Scientist: How does a small helical binder grip a surface rich in arginine and lysine, with only scattered hydrophobic side chains? The target is a DNA-binding protein from Hyphomicrobiales, possibly just one domain of it.

Target: MNTSPNAYTVDAFCDAYGIRRNLAYDEIKAGRLSIRKAGRRTIIRKIDADAWLDNLPVGNKEPAPAEEA

Starting binder: SEVDHRLEIVKDILNEPKKSLHNIDIIAAIAEDLMADLEKKPNTREPYRILKKMEKYAFKIAEKIKKGEDGYGPYVEEVRKYREKLKEALKNQ

Colleague: It has to balance charge pairing against close packing. All structures and outcomes here are computed, so experiments might disagree.

Scientist: The starting binder is our first template. Its Asp37, in helix 2, forms a salt bridge with target Arg21. Does Asp37→Trp raise, lower or preserve binding?

Colleague: It lowers predicted binding, and the mutant has no reliable placement. Tryptophan can stack against arginine, but here that apparently cannot replace a carboxylate.

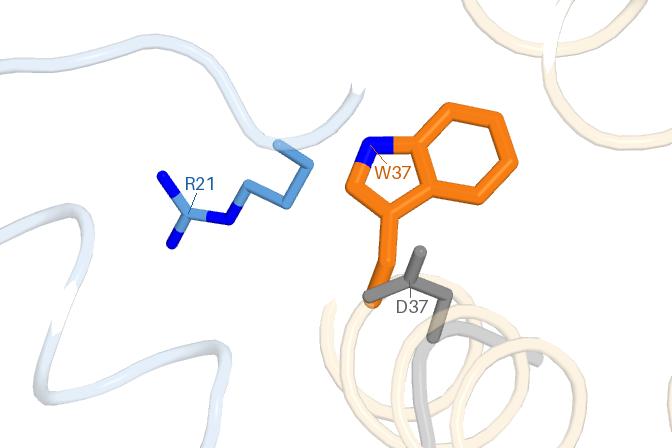
Asp37→Trp beside target Arg21, with the old side chain gray, the new one orange and target residues blue. Throughout, dashed lines are the polar contacts of just the one model drawn; some don't hold up in repeat predictions, and the text doesn't count them.

Scientist: Binder Ala29, in helix 2, touches target Thr42 and makes a backbone hydrogen bond with target Tyr25. Briefly, Ala29→Val and binding?

Colleague: No real effect is predicted. Valine packs against target Val10, Tyr25 and Thr42, but the binder loses its His22 hydrogen bond and Asp33 salt bridge. Gains and losses may cancel.

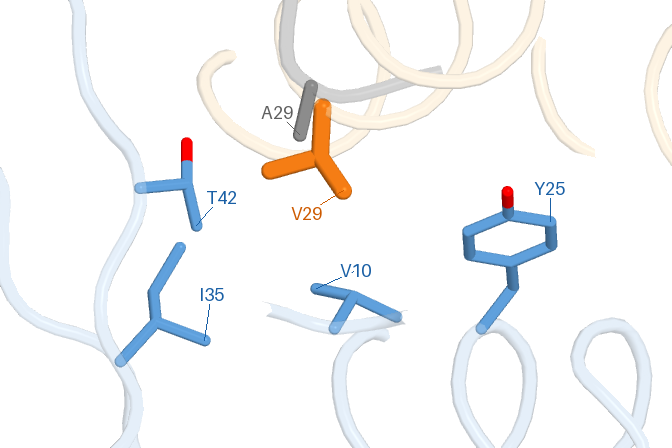
Ala29→Val with target Val10, Tyr25, Ile35 and Thr42.

Scientist: In the same helix, His22 hydrogen-bonds to the backbone of target Ile28 and touches target Ile35, while Glu32 pairs with target Arg41. Does the His22→Leu/Glu32→Asp mutant hold on more tightly?

Colleague: Seemingly not; its modelled grip loosens and its position becomes uncertain. Leucine's side chain cannot hydrogen-bond and aspartate has less reach, so either could be responsible.

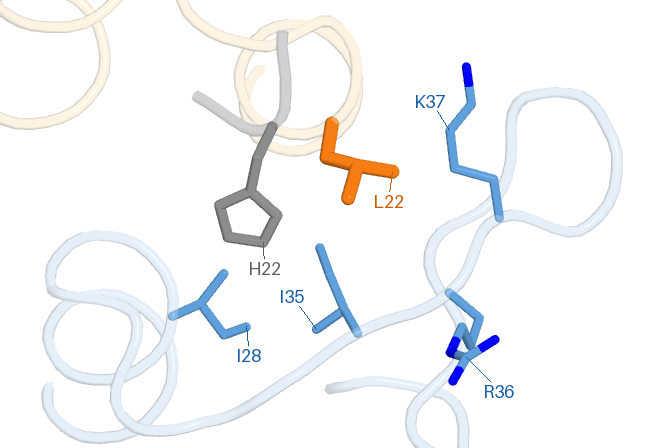
His22→Leu with target Ile28, Ile35, Arg36 and Lys37.

Scientist: Binder Asp25, also in helix 2, rests against target Lys37. Is Asp25→Lys worth it?

Colleague: Not for binding; little change is expected. Lysine keeps that contact, suggesting that charge matters little there. Binder Ile13 and Glu16 now reach target Lys29, and Glu32 packs on target Arg41, but His22 leaves target Ile35. The template stays.

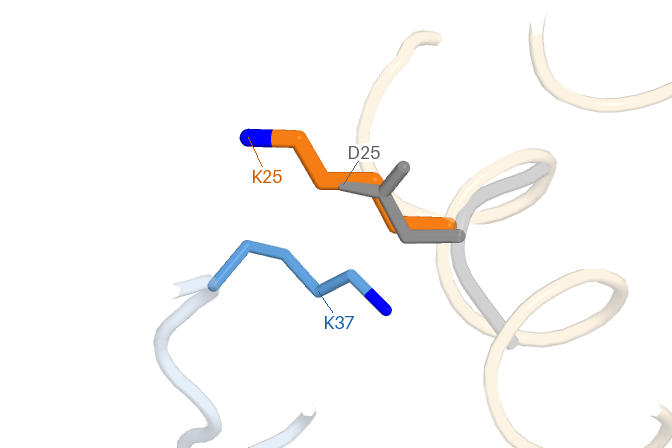
Asp25→Lys beside target Lys37.

Scientist: Binder Ile9 in helix 1 and Ile30 in helix 2 both lie against target Tyr25. Is it correct that Ile9→Glu/Ile30→Leu outperforms the template?

Colleague: No, it is predicted to underperform, with no dependable docking. A charge may sit poorly against the aromatic ring, but this pair cannot separate the replacements.

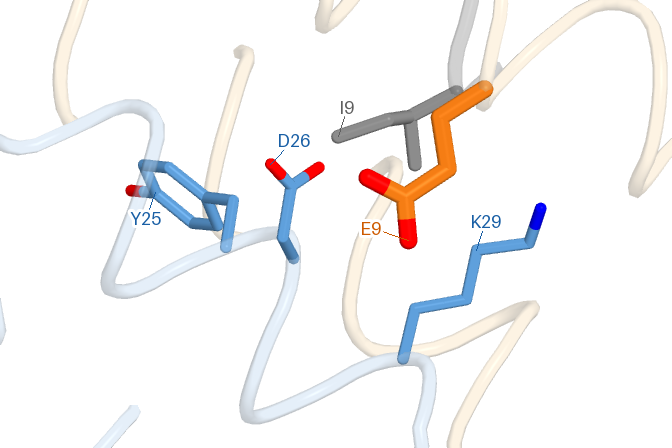
Ile9→Glu, laid onto the template's pose, with target Tyr25, Asp26 and Lys29.

Scientist: Would Ile30→Leu alone, at that tyrosine contact, be a step backward?

Colleague: Yes, predicted binding worsens, and the pose is again uncertain. Leucine is about as hydrophobic as isoleucine but branches differently, so shape probably matters. The previous loss therefore need not come from the glutamate.

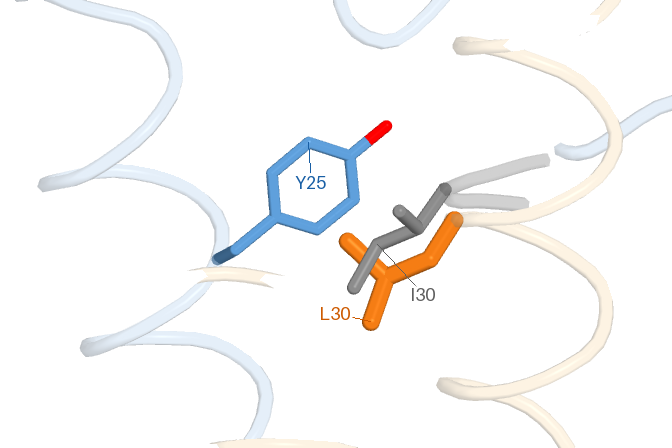
Ile30→Leu beside target Tyr25.

Scientist: Binder Arg6, in helix 1, hydrogen-bonds to target Asn22 and packs on target Tyr25, close to the like charge of target Arg21. What does Arg6→Lys/Ile30→Leu do to binding?

Colleague: It lowers it in the model, leaving the arrangement unresolved. Lysine lacks arginine's flat guanidinium group, but the leucine already costs binding alone, so lysine's effect is unclear.

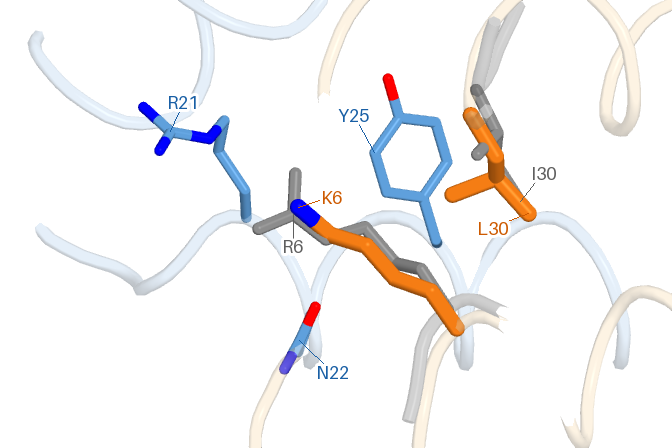
Arg6→Lys/Ile30→Leu with target Arg21, Asn22 and Tyr25.

Scientist: Binder Ile26, in helix 2, nestles against target Ile28 and Lys29. In brief, Ile26→Trp?

Colleague: It severely impairs predicted binding, and no convincing complex emerges. The indole is probably too large for a spot where isoleucine already meets the target.

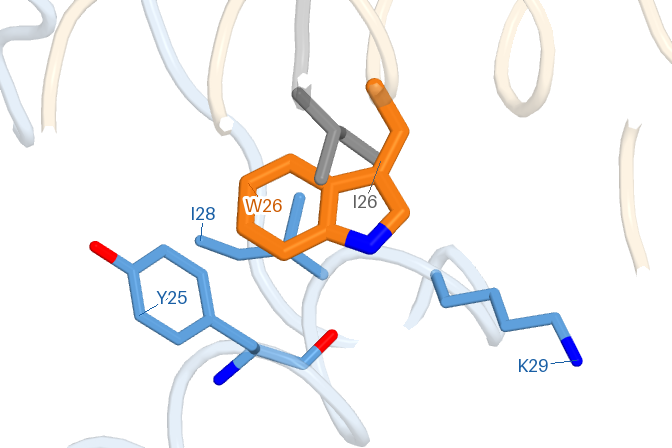
Ile26→Trp with target Tyr25, Ile28 and Lys29.

Scientist: Binder Asp33, further along that helix, packs on target Arg21 and Tyr25 and forms a salt bridge with the arginine, though target Asp11 is nearby. Does Asp33→Gln grip more tightly?

Colleague: Seemingly not; the computed grip is far looser, with no trustworthy pose. Glutamine would remove the repulsion from Asp11, but it also gives up the salt bridge and adds length. A short acid seems to suit this spot.

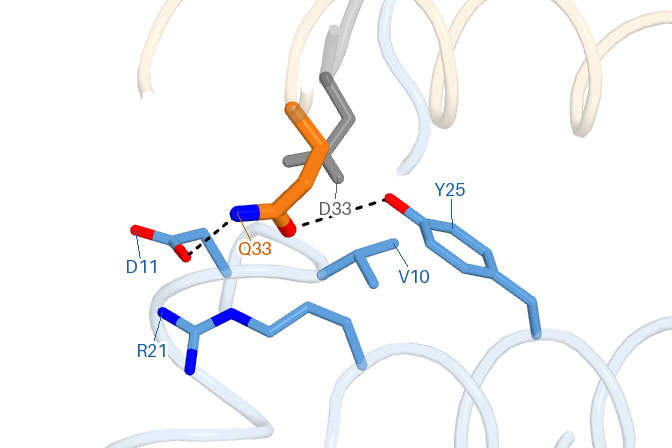
Asp33→Gln with target Val10, Asp11, Arg21 and Tyr25.

Scientist: Binder Glu2, in helix 1, pairs with target Arg20 and meets target Asn22 through packing and a backbone hydrogen bond. Asp25 still touches target Lys37. Is Glu2→Asp/Asp25→Asn worthwhile?

Colleague: Probably, yes. A large gain is predicted, and this becomes the template. Asp2 keeps only the backbone bond, and Asn25 still touches Lys37. Binder Ile13, Glu16 and Asn23 gain contact with target Lys29, while His22 leaves target Ile35. Much of that also happens with Asp25→Lys, without benefit, so the contacts don't fully explain the gain. Neither replacement can be credited alone.

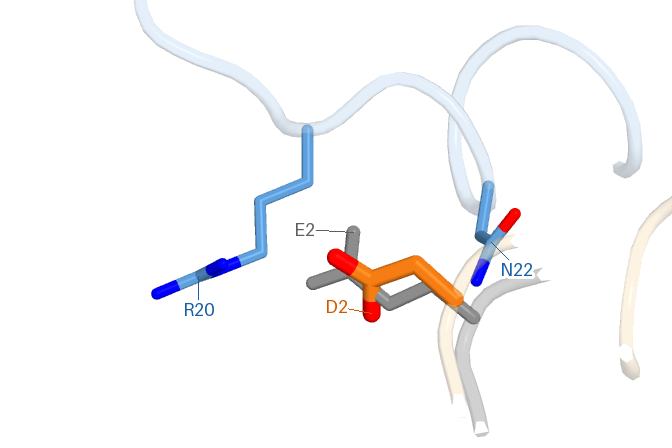
Glu2→Asp with target Arg20 and Asn22.

Scientist: In this template, Glu32 packs and pairs with target Arg41 and hydrogen-bonds to the backbone of target Thr42. Is it fair to say Glu32→Asn outperforms it?

Colleague: No, it underperforms in the prediction. Asparagine makes no lasting target contact, presumably being too short and uncharged. Binder Asp2 picks up a salt bridge with target Arg20, which apparently does not compensate.

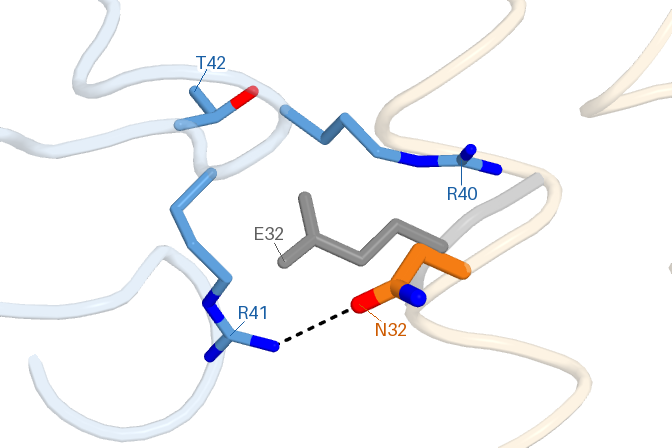
Glu32→Asn with target Arg40, Arg41 and Thr42.

Scientist: Back to binder Ile30, against target Tyr25. Would Ile30→Phe be a step backward?

Colleague: No, a predicted step forward, and it becomes the template. Yet phenylalanine only grazes the tyrosine. Binder Asp33 gains packing on target Val10, and binder Lys40 trades its proximity to target Arg21 for a salt bridge with target Asp11, although binder Asp37 also nears that acid. The ring may adjust how helix 2 sits in a way leucine cannot.

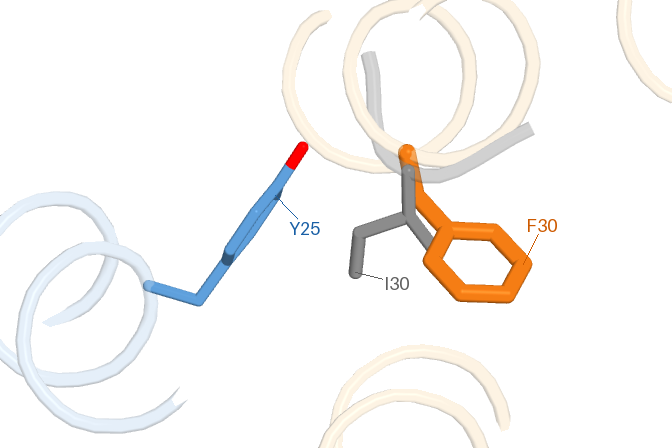
Ile30→Phe beside target Tyr25.

Scientist: Binder Ala29 retains its contacts with target Tyr25 and Thr42. Does Ala29→Glu raise, lower or preserve binding?

Colleague: It sharply lowers predicted binding, and the binder finds no clear position. Since valine is tolerated in the starting design, this snug spot probably accepts small nonpolar groups but not a long, charged one, despite basic target residues nearby.

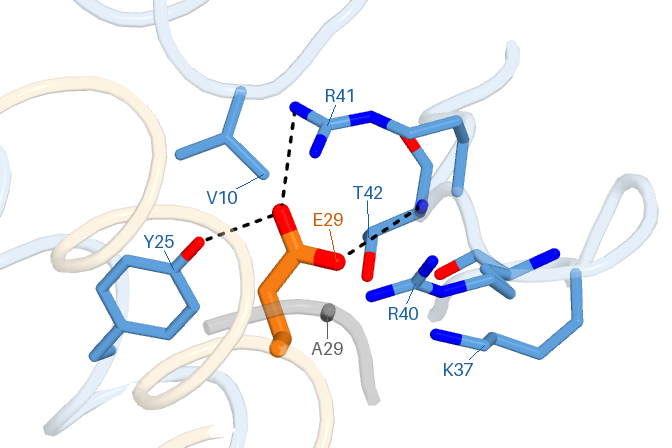
Ala29→Glu with target Val10, Tyr25, Lys37, Arg40, Arg41 and Thr42.

Scientist: Binder Phe30 skims target Tyr25, while Asp33 touches target Val10, pairs with target Arg21 and hydrogen-bonds to the tyrosine. Briefly, Phe30→Leu/Asp33→Glu?

Colleague: It greatly impairs modelled binding, with the docking left in doubt. Glutamate keeps the charge but may be too long. Leucine at 30 is already unfavorable in the starting design, though, so the blame cannot be divided.

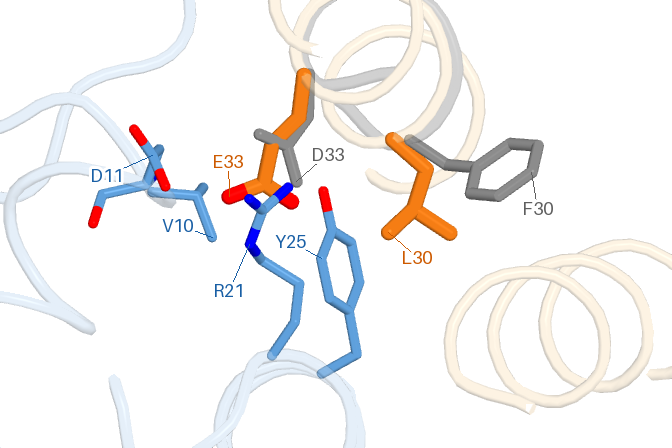
Phe30→Leu/Asp33→Glu, laid onto the template's pose, with target Val10, Asp11, Arg21 and Tyr25.

Scientist: Binder Arg6 now lies against target Arg21 and Tyr25 and still hydrogen-bonds to target Asn22. Phe30 lightly touches that tyrosine. Does Arg6→Leu/Phe30→Pro hold on more tightly?

Colleague: Seemingly not; a far weaker grip is predicted, without a credible pose. Leucine forfeits the side-chain hydrogen bond, and proline may distort helix 2. Either could account for it.

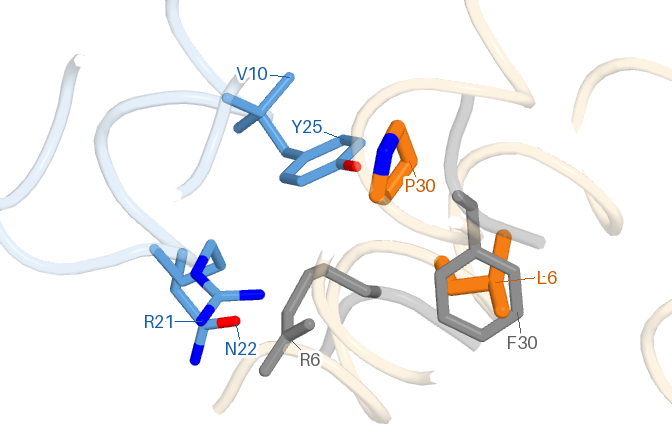
Arg6→Leu/Phe30→Pro, laid onto the template's pose, with target Val10, Arg21, Asn22 and Tyr25.

Scientist: Binder Ile65 in helix 3 and Glu78 in helix 4 have no persistent target contact. Is Ile65→Leu/Glu78→Lys worth making?

Colleague: Not for binding, which is expected to stay about level. Neither new residue engages the target, which probably explains it, though binder Asp33 loses contact with target Val10. The template is unchanged.

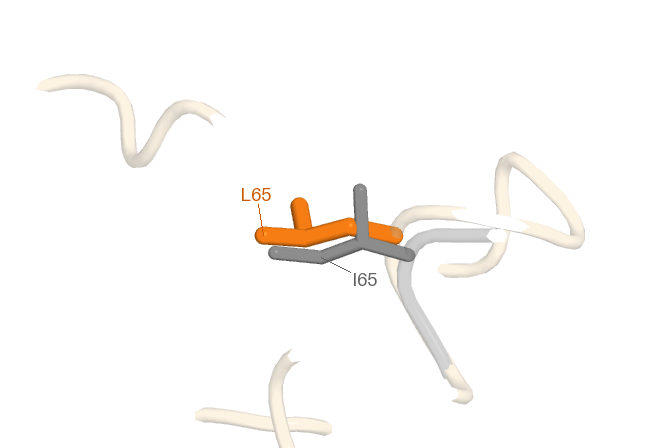
Ile65→Leu, with no target residue close enough to draw.

Scientist: Binder Glu32 pairs and packs with target Arg41 and now hydrogen-bonds to both the side chain and backbone of target Thr42. Does Glu32→Gln outperform the template?

Colleague: No, it falls far short in the prediction. Glutamine instead hydrogen-bonds to the backbone of target Arg40. Binder Ile9 gains contact with target Lys29, but Asp33 leaves target Val10 and Lys40 loses its bridge to target Asp11. With length preserved, the missing charge is the likely cause.

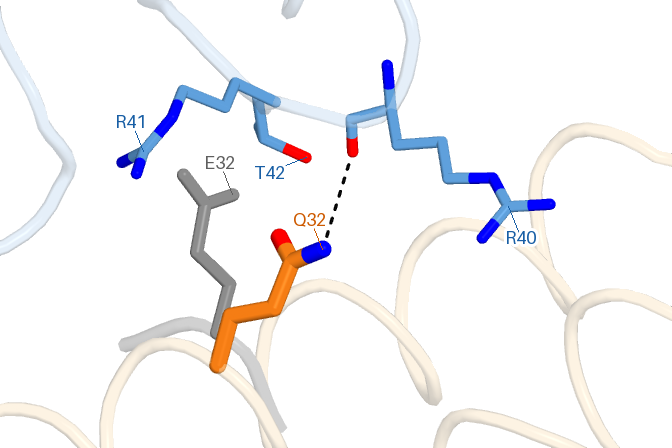
Glu32→Gln with target Arg40, Arg41 and Thr42.

Scientist: Binder Ile9 packs on target Tyr25 from helix 1. Would Ile9→Phe set the binder back?

Colleague: Yes, predicted binding worsens greatly, and its placement is unreliable. The ring may crowd the tyrosine. A replacement that helps at position 30 need not suit another neighbor of the same target residue.

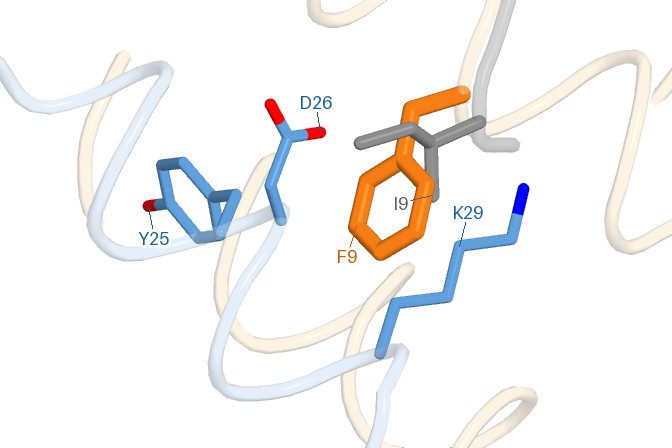
Ile9→Phe with target Tyr25, Asp26 and Lys29.

Scientist: Which design comes out best overall?

Colleague: The one carrying Glu2→Asp/Asp25→Asn/Ile30→Phe. It is predicted to bind far better than the start, with a confidently modelled interface.

Final binder: SDVDHRLEIVKDILNEPKKSLHNINIIAAFAEDLMADLEKKPNTREPYRILKKMEKYAFKIAEKIKKGEDGYGPYVEEVRKYREKLKEALKNQ

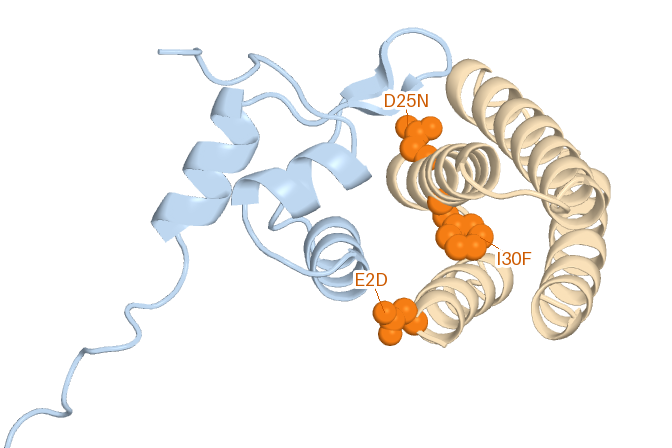
The whole final complex, with the target pale blue, the binder pale orange and side chains that differ from the start as orange spheres.

Scientist: So what does this target want from a binder?

Colleague: The predictions favor well-placed acids on helix 2: Glu32 for target Arg41 and Thr42, and Asp33 and Asp37 for target Arg21. Around target Tyr25, they favor compact hydrophobic side chains, with isoleucine at binder positions 9 and 26 and a small residue at 29. Phenylalanine is preferred at 30, perhaps indirectly, and Asp2 and Asn25 are supported as a pair. Binder Arg6 and His22 supply hydrogen bonds, though neither is tested alone.

The predictions argue against neutralizing those three acids, putting large rings at 9 or 26, placing glutamate at 29, or using leucine at 30. Even on this basic surface, an acid appears to help only where it fits and can reach a partner.